The target is the SlyB protein from Hoylesella.

Target sequence: MKKLFLASLMMLSLSTVCLAQGDSKMESMKEQQKVLKLNTKLNGLRMDYQKAIQETAELQQKAAEANAKANSSTTAASYSTSDASATAKVAKERAKVLKKVKKANDKLAKSQKKVKTLEKKIRDTEAELAKLDEKIQFVDQ

Starting binder sequence: MAERMERRIEMAMKKLKRLLKKNDDAGDGPGTPTSEYLDEEMEDLEELARLAKDMERFLRELRM

In silico complex, binder last:
């Protein structure tokens, strides 16, 4: 009984749309197709956003770990002119540690920029959908 | 000659000490140095390592 009623309602709705003006029906179907495409895009962007948020949290932890290692090598006062070989080695080792800190900080900054870009793309897609929803409501009035 | 090299190393070490103090005064704390600070310290460390290596080589040649 419910299945036969839903099938009749669907056929009745389809008949009503088919009786509309041909150009107006084609325009409405194009708008509905665009809404579907934008919703699919938005879902993909939201998935990418969640991944980027998680990736940024992981990179924040890695940057904190790299900085902790750099702080544990704070014996800059141990440099000495009386042992040039030891001074060169210690300076070179600290430069390598700071290079890793910079690399970790650069990766984090890039990931944070990616999050900001995705936020903008999501906002723009939502705004486009809002314009289409408003347009559809005017036609239905 | 050795005295000049030693003076250059001392100047490089003082430069590093001032740079470390500058970073502490910036107020970001020890965990989040800026990219500009890291570039400066790496450059000064590479200069110190080069100067120390040159002095090591000079002292080695004196033994020959």

Every structure and binding outcome described here comes from computation, not from measurement.

The first step makes two mutations in the binder's second helix, M42L and M55I. Met42 rests against the target's Leu98, Lys99 and Lys102, and Met55 against its Ala84. The pair is predicted to be strongly deleterious, leaving no reliable bound arrangement. Both replacements are hydrophobic, so the trouble may be shape, as a branched side chain adapts less easily than methionine. Neither mutation can be blamed alone, and the starting design remains the incumbent, the best so far.

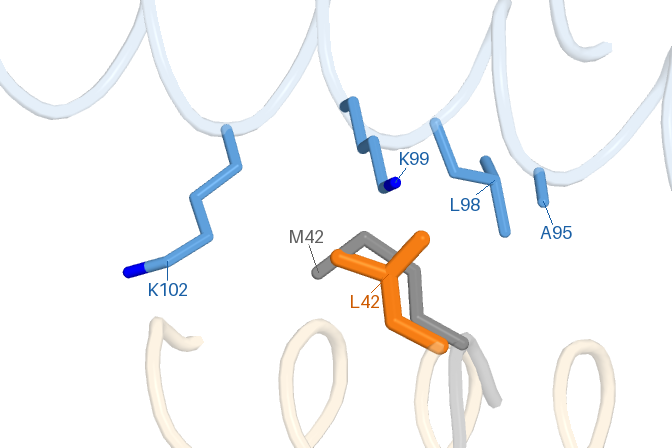
M42L near the target's Leu98, Lys99 and Lys102, with the old side chain in gray, the new one in orange and target residues in blue. In every panel, a dashed line is a polar contact in that particular model; a bond that most other predictions lack is treated as absent in the text.

Next comes A52T, at a second-helix alanine that nestles among the target's Ala84, Thr87 and Ala88. The mutation is predicted to be deleterious and is dropped. The variant cannot be placed on the target with confidence, perhaps because the helices approach too closely here for threonine's larger, branched side chain.

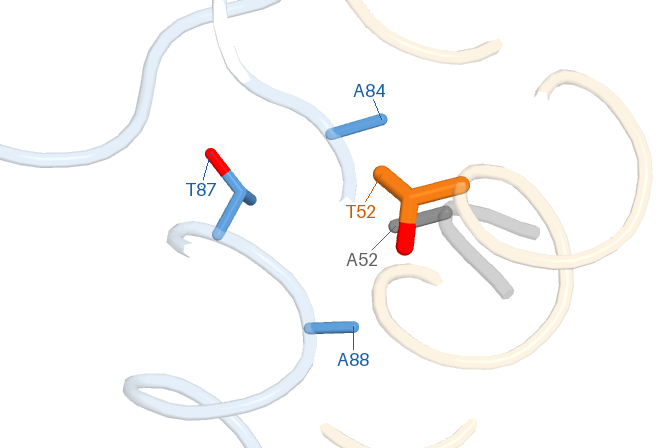
A52T beside the target's Ala84, Thr87 and Ala88.

One helical turn away, L48R replaces a leucine that touches the target's Tyr79, Thr87 and Ala91. The prediction is strongly deleterious, and no convincing complex emerges. An aromatic ring and methyl groups are natural partners for leucine, whereas arginine would probably bury a charge with nothing to balance it. Leu48 stays.

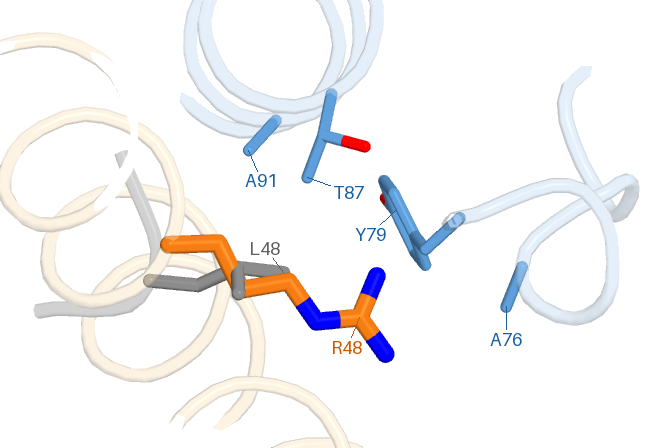
L48R overlaid on the incumbent's pose, with the target's Tyr79, Thr87 and Ala91.

L45K changes the binder leucine that lies against Ala91, Arg94 and Ala95 of the target. This too is predicted to be strongly deleterious, with no dependable binding mode, and it is discarded. Lysine likely gives up hydrophobic packing while bringing a positive charge close to Arg94.

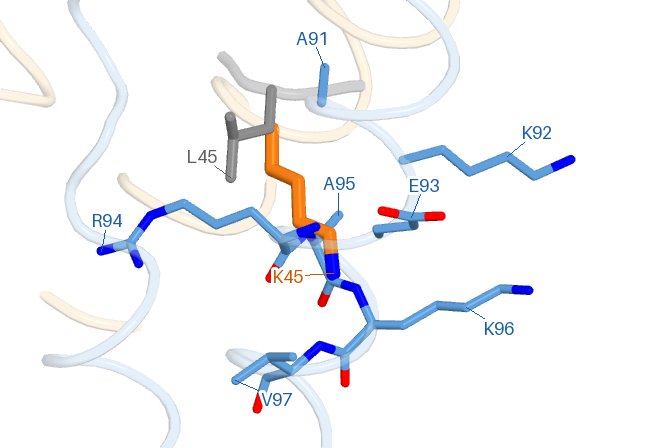
L45K overlaid on the incumbent's pose, along the target stretch from Ala91 to Val97.

The following step combines P33L and E41D. Pro33, in the binder's loop, only grazes the target's Asn67, Val101 and Asn105. Glu41, in the second helix, forms a salt bridge with the target's Arg94 and leans on its Leu98. Together the mutations are predicted to be highly deleterious, and neither is kept. There is no trustworthy complex to inspect, but the shorter aspartate may not reach Arg94, and losing proline may loosen the loop.

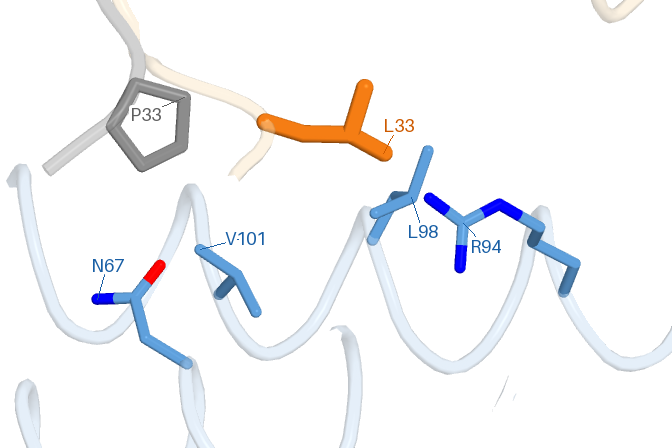
P33L overlaid on the incumbent's pose, with the target's Asn67, Arg94, Leu98 and Val101.

E41D is then paired with P30N, at a loop proline that brushes the target's Asn67 and Asn71. Again the predicted effect is strongly deleterious and the binder's placement is uncertain, so the starting design stands. As the shared mutation, E41D is the natural suspect, through a weakened salt bridge. Each pair also removes a loop proline, however, so the case is not settled.

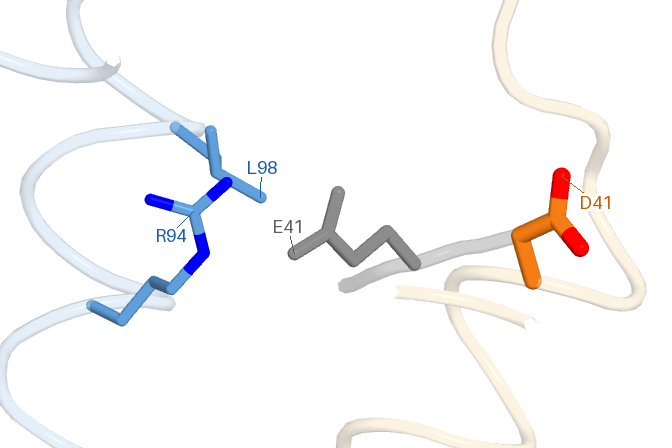
E41D overlaid on the incumbent's pose, next to the target's Arg94 and Leu98.

M55L and E56R alter neighbors in the second helix, where Met55 touches the target's Ala84 and Glu56 its Ser85. This step is predicted to be beneficial, and the double mutant becomes the incumbent. Leu55 and Arg56 keep the same partners, while the binder's Glu10 gains a contact with the target's Thr81. These contacts explain little. Leucine may fit better, or removing glutamate may help, but the two effects cannot be separated.

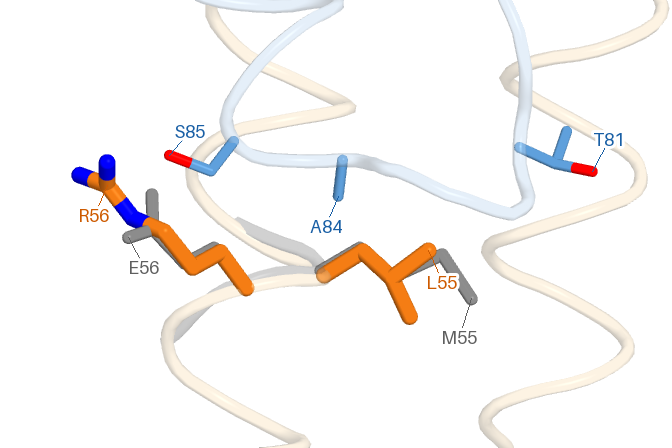
M55L and E56R with the target's Thr81, Ala84 and Ser85.

R56L exchanges the newly placed arginine, which sits against the target's Ser85, for leucine. The change is predicted to be neutral, so Arg56 is retained. Leu56 reaches the target's Ala84 as well as Ser85, to no evident advantage. This suggests that the previous gain does not depend on a positive charge at position 56.

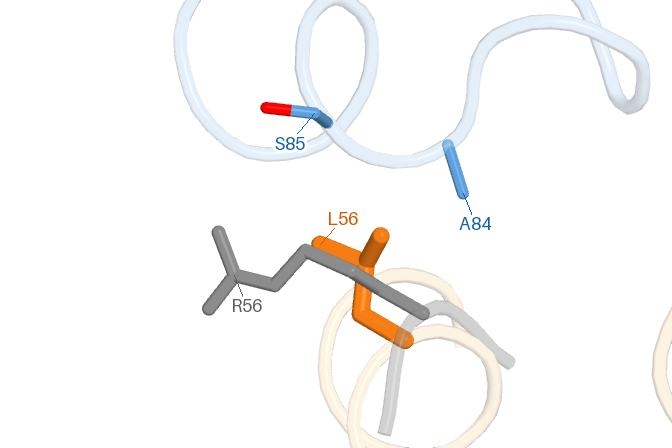
R56L beside the target's Ala84 and Ser85.

With L45V, attention returns to the binder leucine facing the target's Ala91, Arg94 and Ala95. Valine is predicted to be deleterious, though less so than lysine, and is not adopted. It touches the same residues, and new contacts appear between binder Met13 and target Thr81, and between binder Ala49 and target Ala91. The contacts alone do not account for the loss. Valine is shorter than leucine and less comfortable in a helix, so it may fill the same space less well.

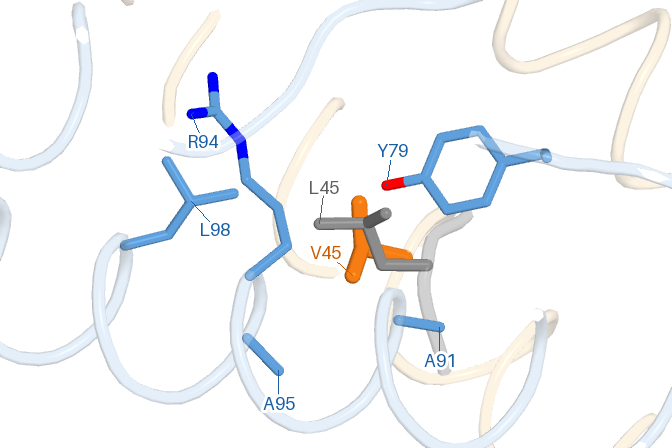
L45V among the target's Ala91, Arg94 and Ala95.

L38F puts an aromatic ring early in the second helix, where Leu38 meets the target's Leu98, Val101 and Lys102. A strongly deleterious effect is predicted, with no well-defined bound structure, and leucine is kept. Phenylalanine is also hydrophobic, so the likelier problem is that its broad, rigid ring does not fit.

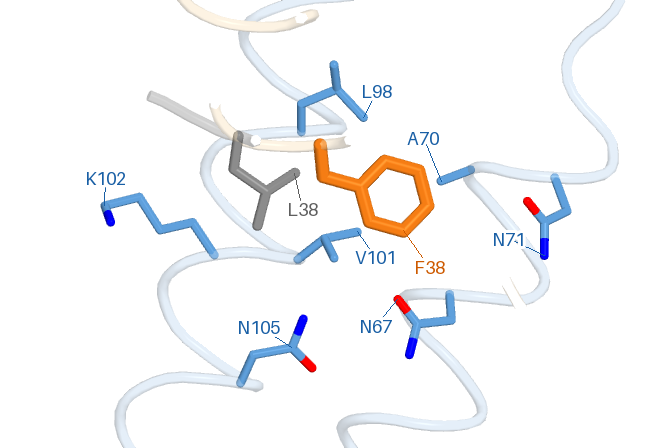
L38F near the target's Leu98, Val101, Lys102 and Asn105.

In the binder's first helix, E6R and E10D change glutamates that both touch the target's Thr81. The combination is predicted to be neutral, leaving the incumbent in place. Arg6 keeps its contact and adds a hydrogen bond to the Thr81 backbone, while Asp10 hardly reaches that residue. The binder's Thr32 also settles against the target's Asn105. Small gains and losses may cancel, or these contacts may simply matter little.

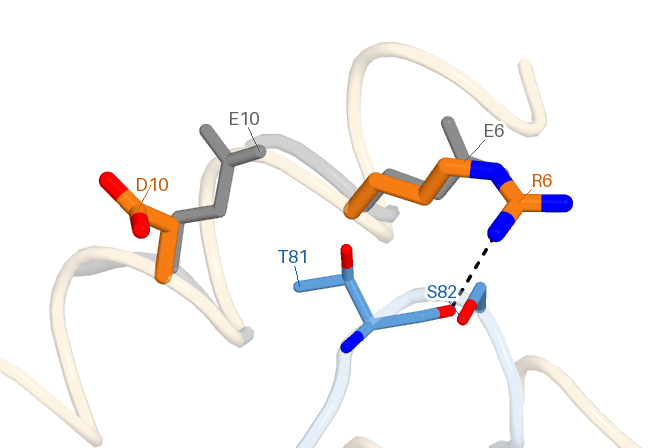
E6R and E10D beside the target's Thr81 and Ser82.

E10R, made alone, reverses the charge of one of those glutamates next to the target's Thr81. It is also predicted to be neutral and is not carried forward. Arg10 makes only glancing contact with Thr81, which suggests that neither the charge nor the packing at position 10 contributes much.

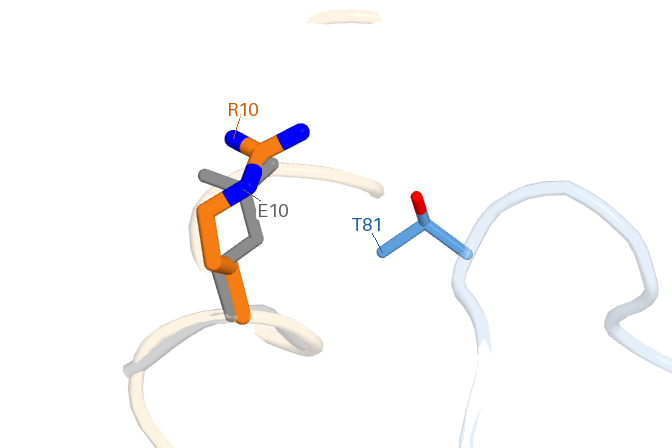
E10R next to the target's Thr81.

L45R tries arginine in place of the leucine that lies on the target's Ala91, Arg94 and Ala95. The result is predicted to be severely deleterious, without a credible complex, and the incumbent holds. As with lysine, a positive charge is probably unwelcome between the alanines and beside Arg94. Together with valine, these variants point to a need for a nonpolar side chain of about leucine's size.

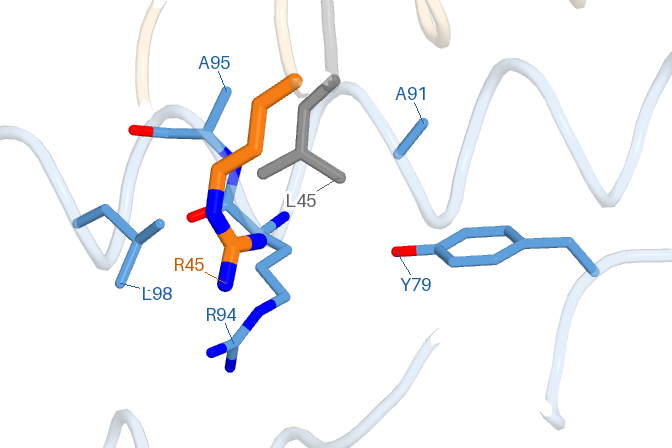
L45R overlaid on the incumbent's pose, with the target's Ala91, Arg94 and Ala95.

L48R now comes up on the design carrying Leu55 and Arg56, where Leu48 still contacts the target's Tyr79, Thr87 and Ala91. Once more it is predicted to be strongly deleterious and is set aside. No reliable placement is found, so the changes farther along the helix apparently cannot offset a charge in this largely nonpolar patch.

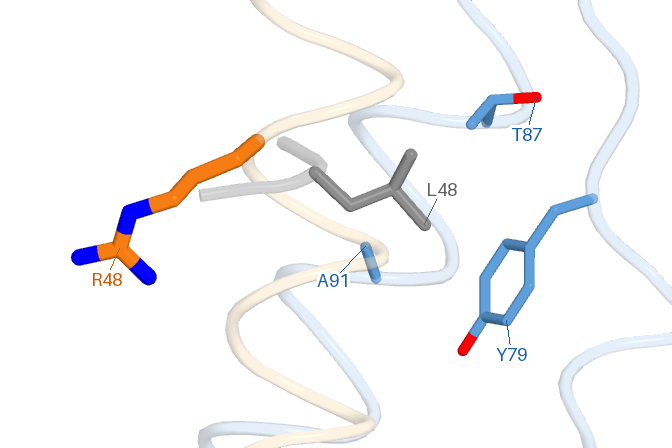
L48R overlaid on the incumbent's pose, facing the target's Tyr79, Thr87 and Ala91.

T32F replaces a threonine in the binder's loop that only skims the target's Asn67 and Asn105. The mutation is predicted to be beneficial and joins the incumbent. Phe32 lies against the target's Ala63, Ala64, Asn67, Asn105 and Leu108, although the binder's Leu38 loses touch with the target's Leu98. The ring seems to extend the interface, spanning two helical stretches of the target and covering nonpolar surface that threonine left open.

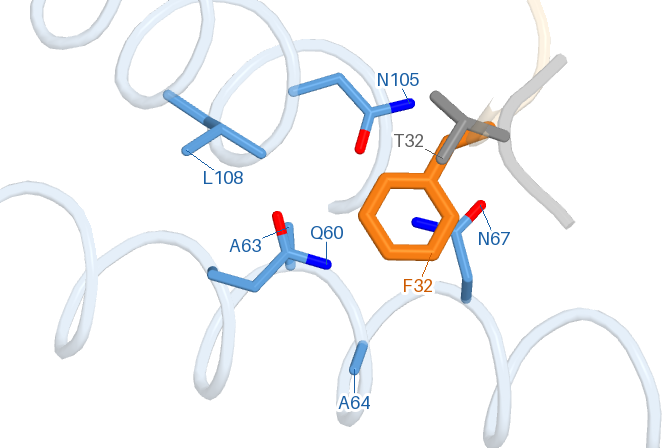
T32F among the target's Ala63, Ala64, Asn67, Asn105 and Leu108.

L59R changes a leucine near the end of the second helix that has no consistent contact with the target. This mutation is predicted to be beneficial, giving a new incumbent. Arg59 forms a hydrogen bond to the backbone of the target's Thr81, and its long reach plausibly turns an idle position into an anchor at the rim. The gain comes even though the binder's Lys53 again sits near the target's like-charged Lys92, as it does in the starting design.

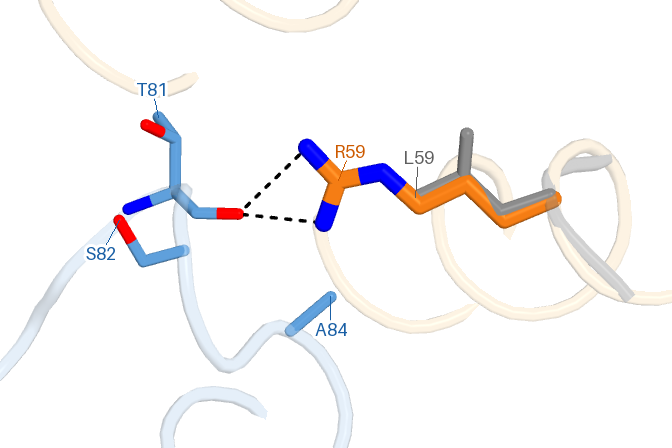
L59R with the target's Thr81, Ser82 and Ala84.

That design is the best overall. It carries T32F, M55L, E56R and L59R, which together are predicted to be strongly beneficial relative to the start, and its interface is modelled with confidence.

Final binder sequence: MAERMERRIEMAMKKLKRLLKKNDDAGDGPGFPTSEYLDEEMEDLEELARLAKDLRRFRRELRM

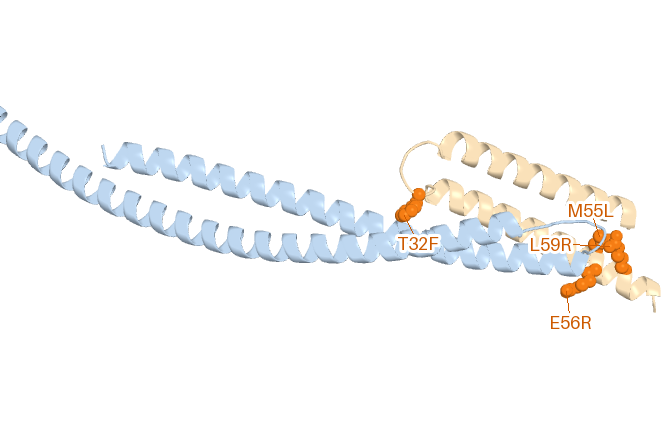
The whole final complex, with the target in pale blue, the binder in pale orange and side chains that differ from the start as orange spheres.

Against this target, the predictions favor a binder helix with a closely fitted nonpolar face. That means leucine at 38 against the target's Val101 and Lys102, leucine at 45 against its Ala91, Arg94 and Ala95, leucine at 48 against its Tyr79, Thr87 and Ala91, and a small alanine at 52. The binder's Met42 and Glu41, the latter paired with the target's Arg94, also look worth keeping, as do the loop prolines, though that evidence comes only from double mutations.

At the edges, the predictions favor an aromatic ring at binder position 32 to cover the patch around the target's Ala63 and Leu108, and an arginine at 59 to reach the backbone of its Thr81. Leucine at 55 does well with either arginine or leucine at 56, and positions 6 and 10 tolerate the charged residues tried. The changes to avoid are a positive charge at 45 or 48, a shorter side chain at 45, and extra bulk at 38 or 52.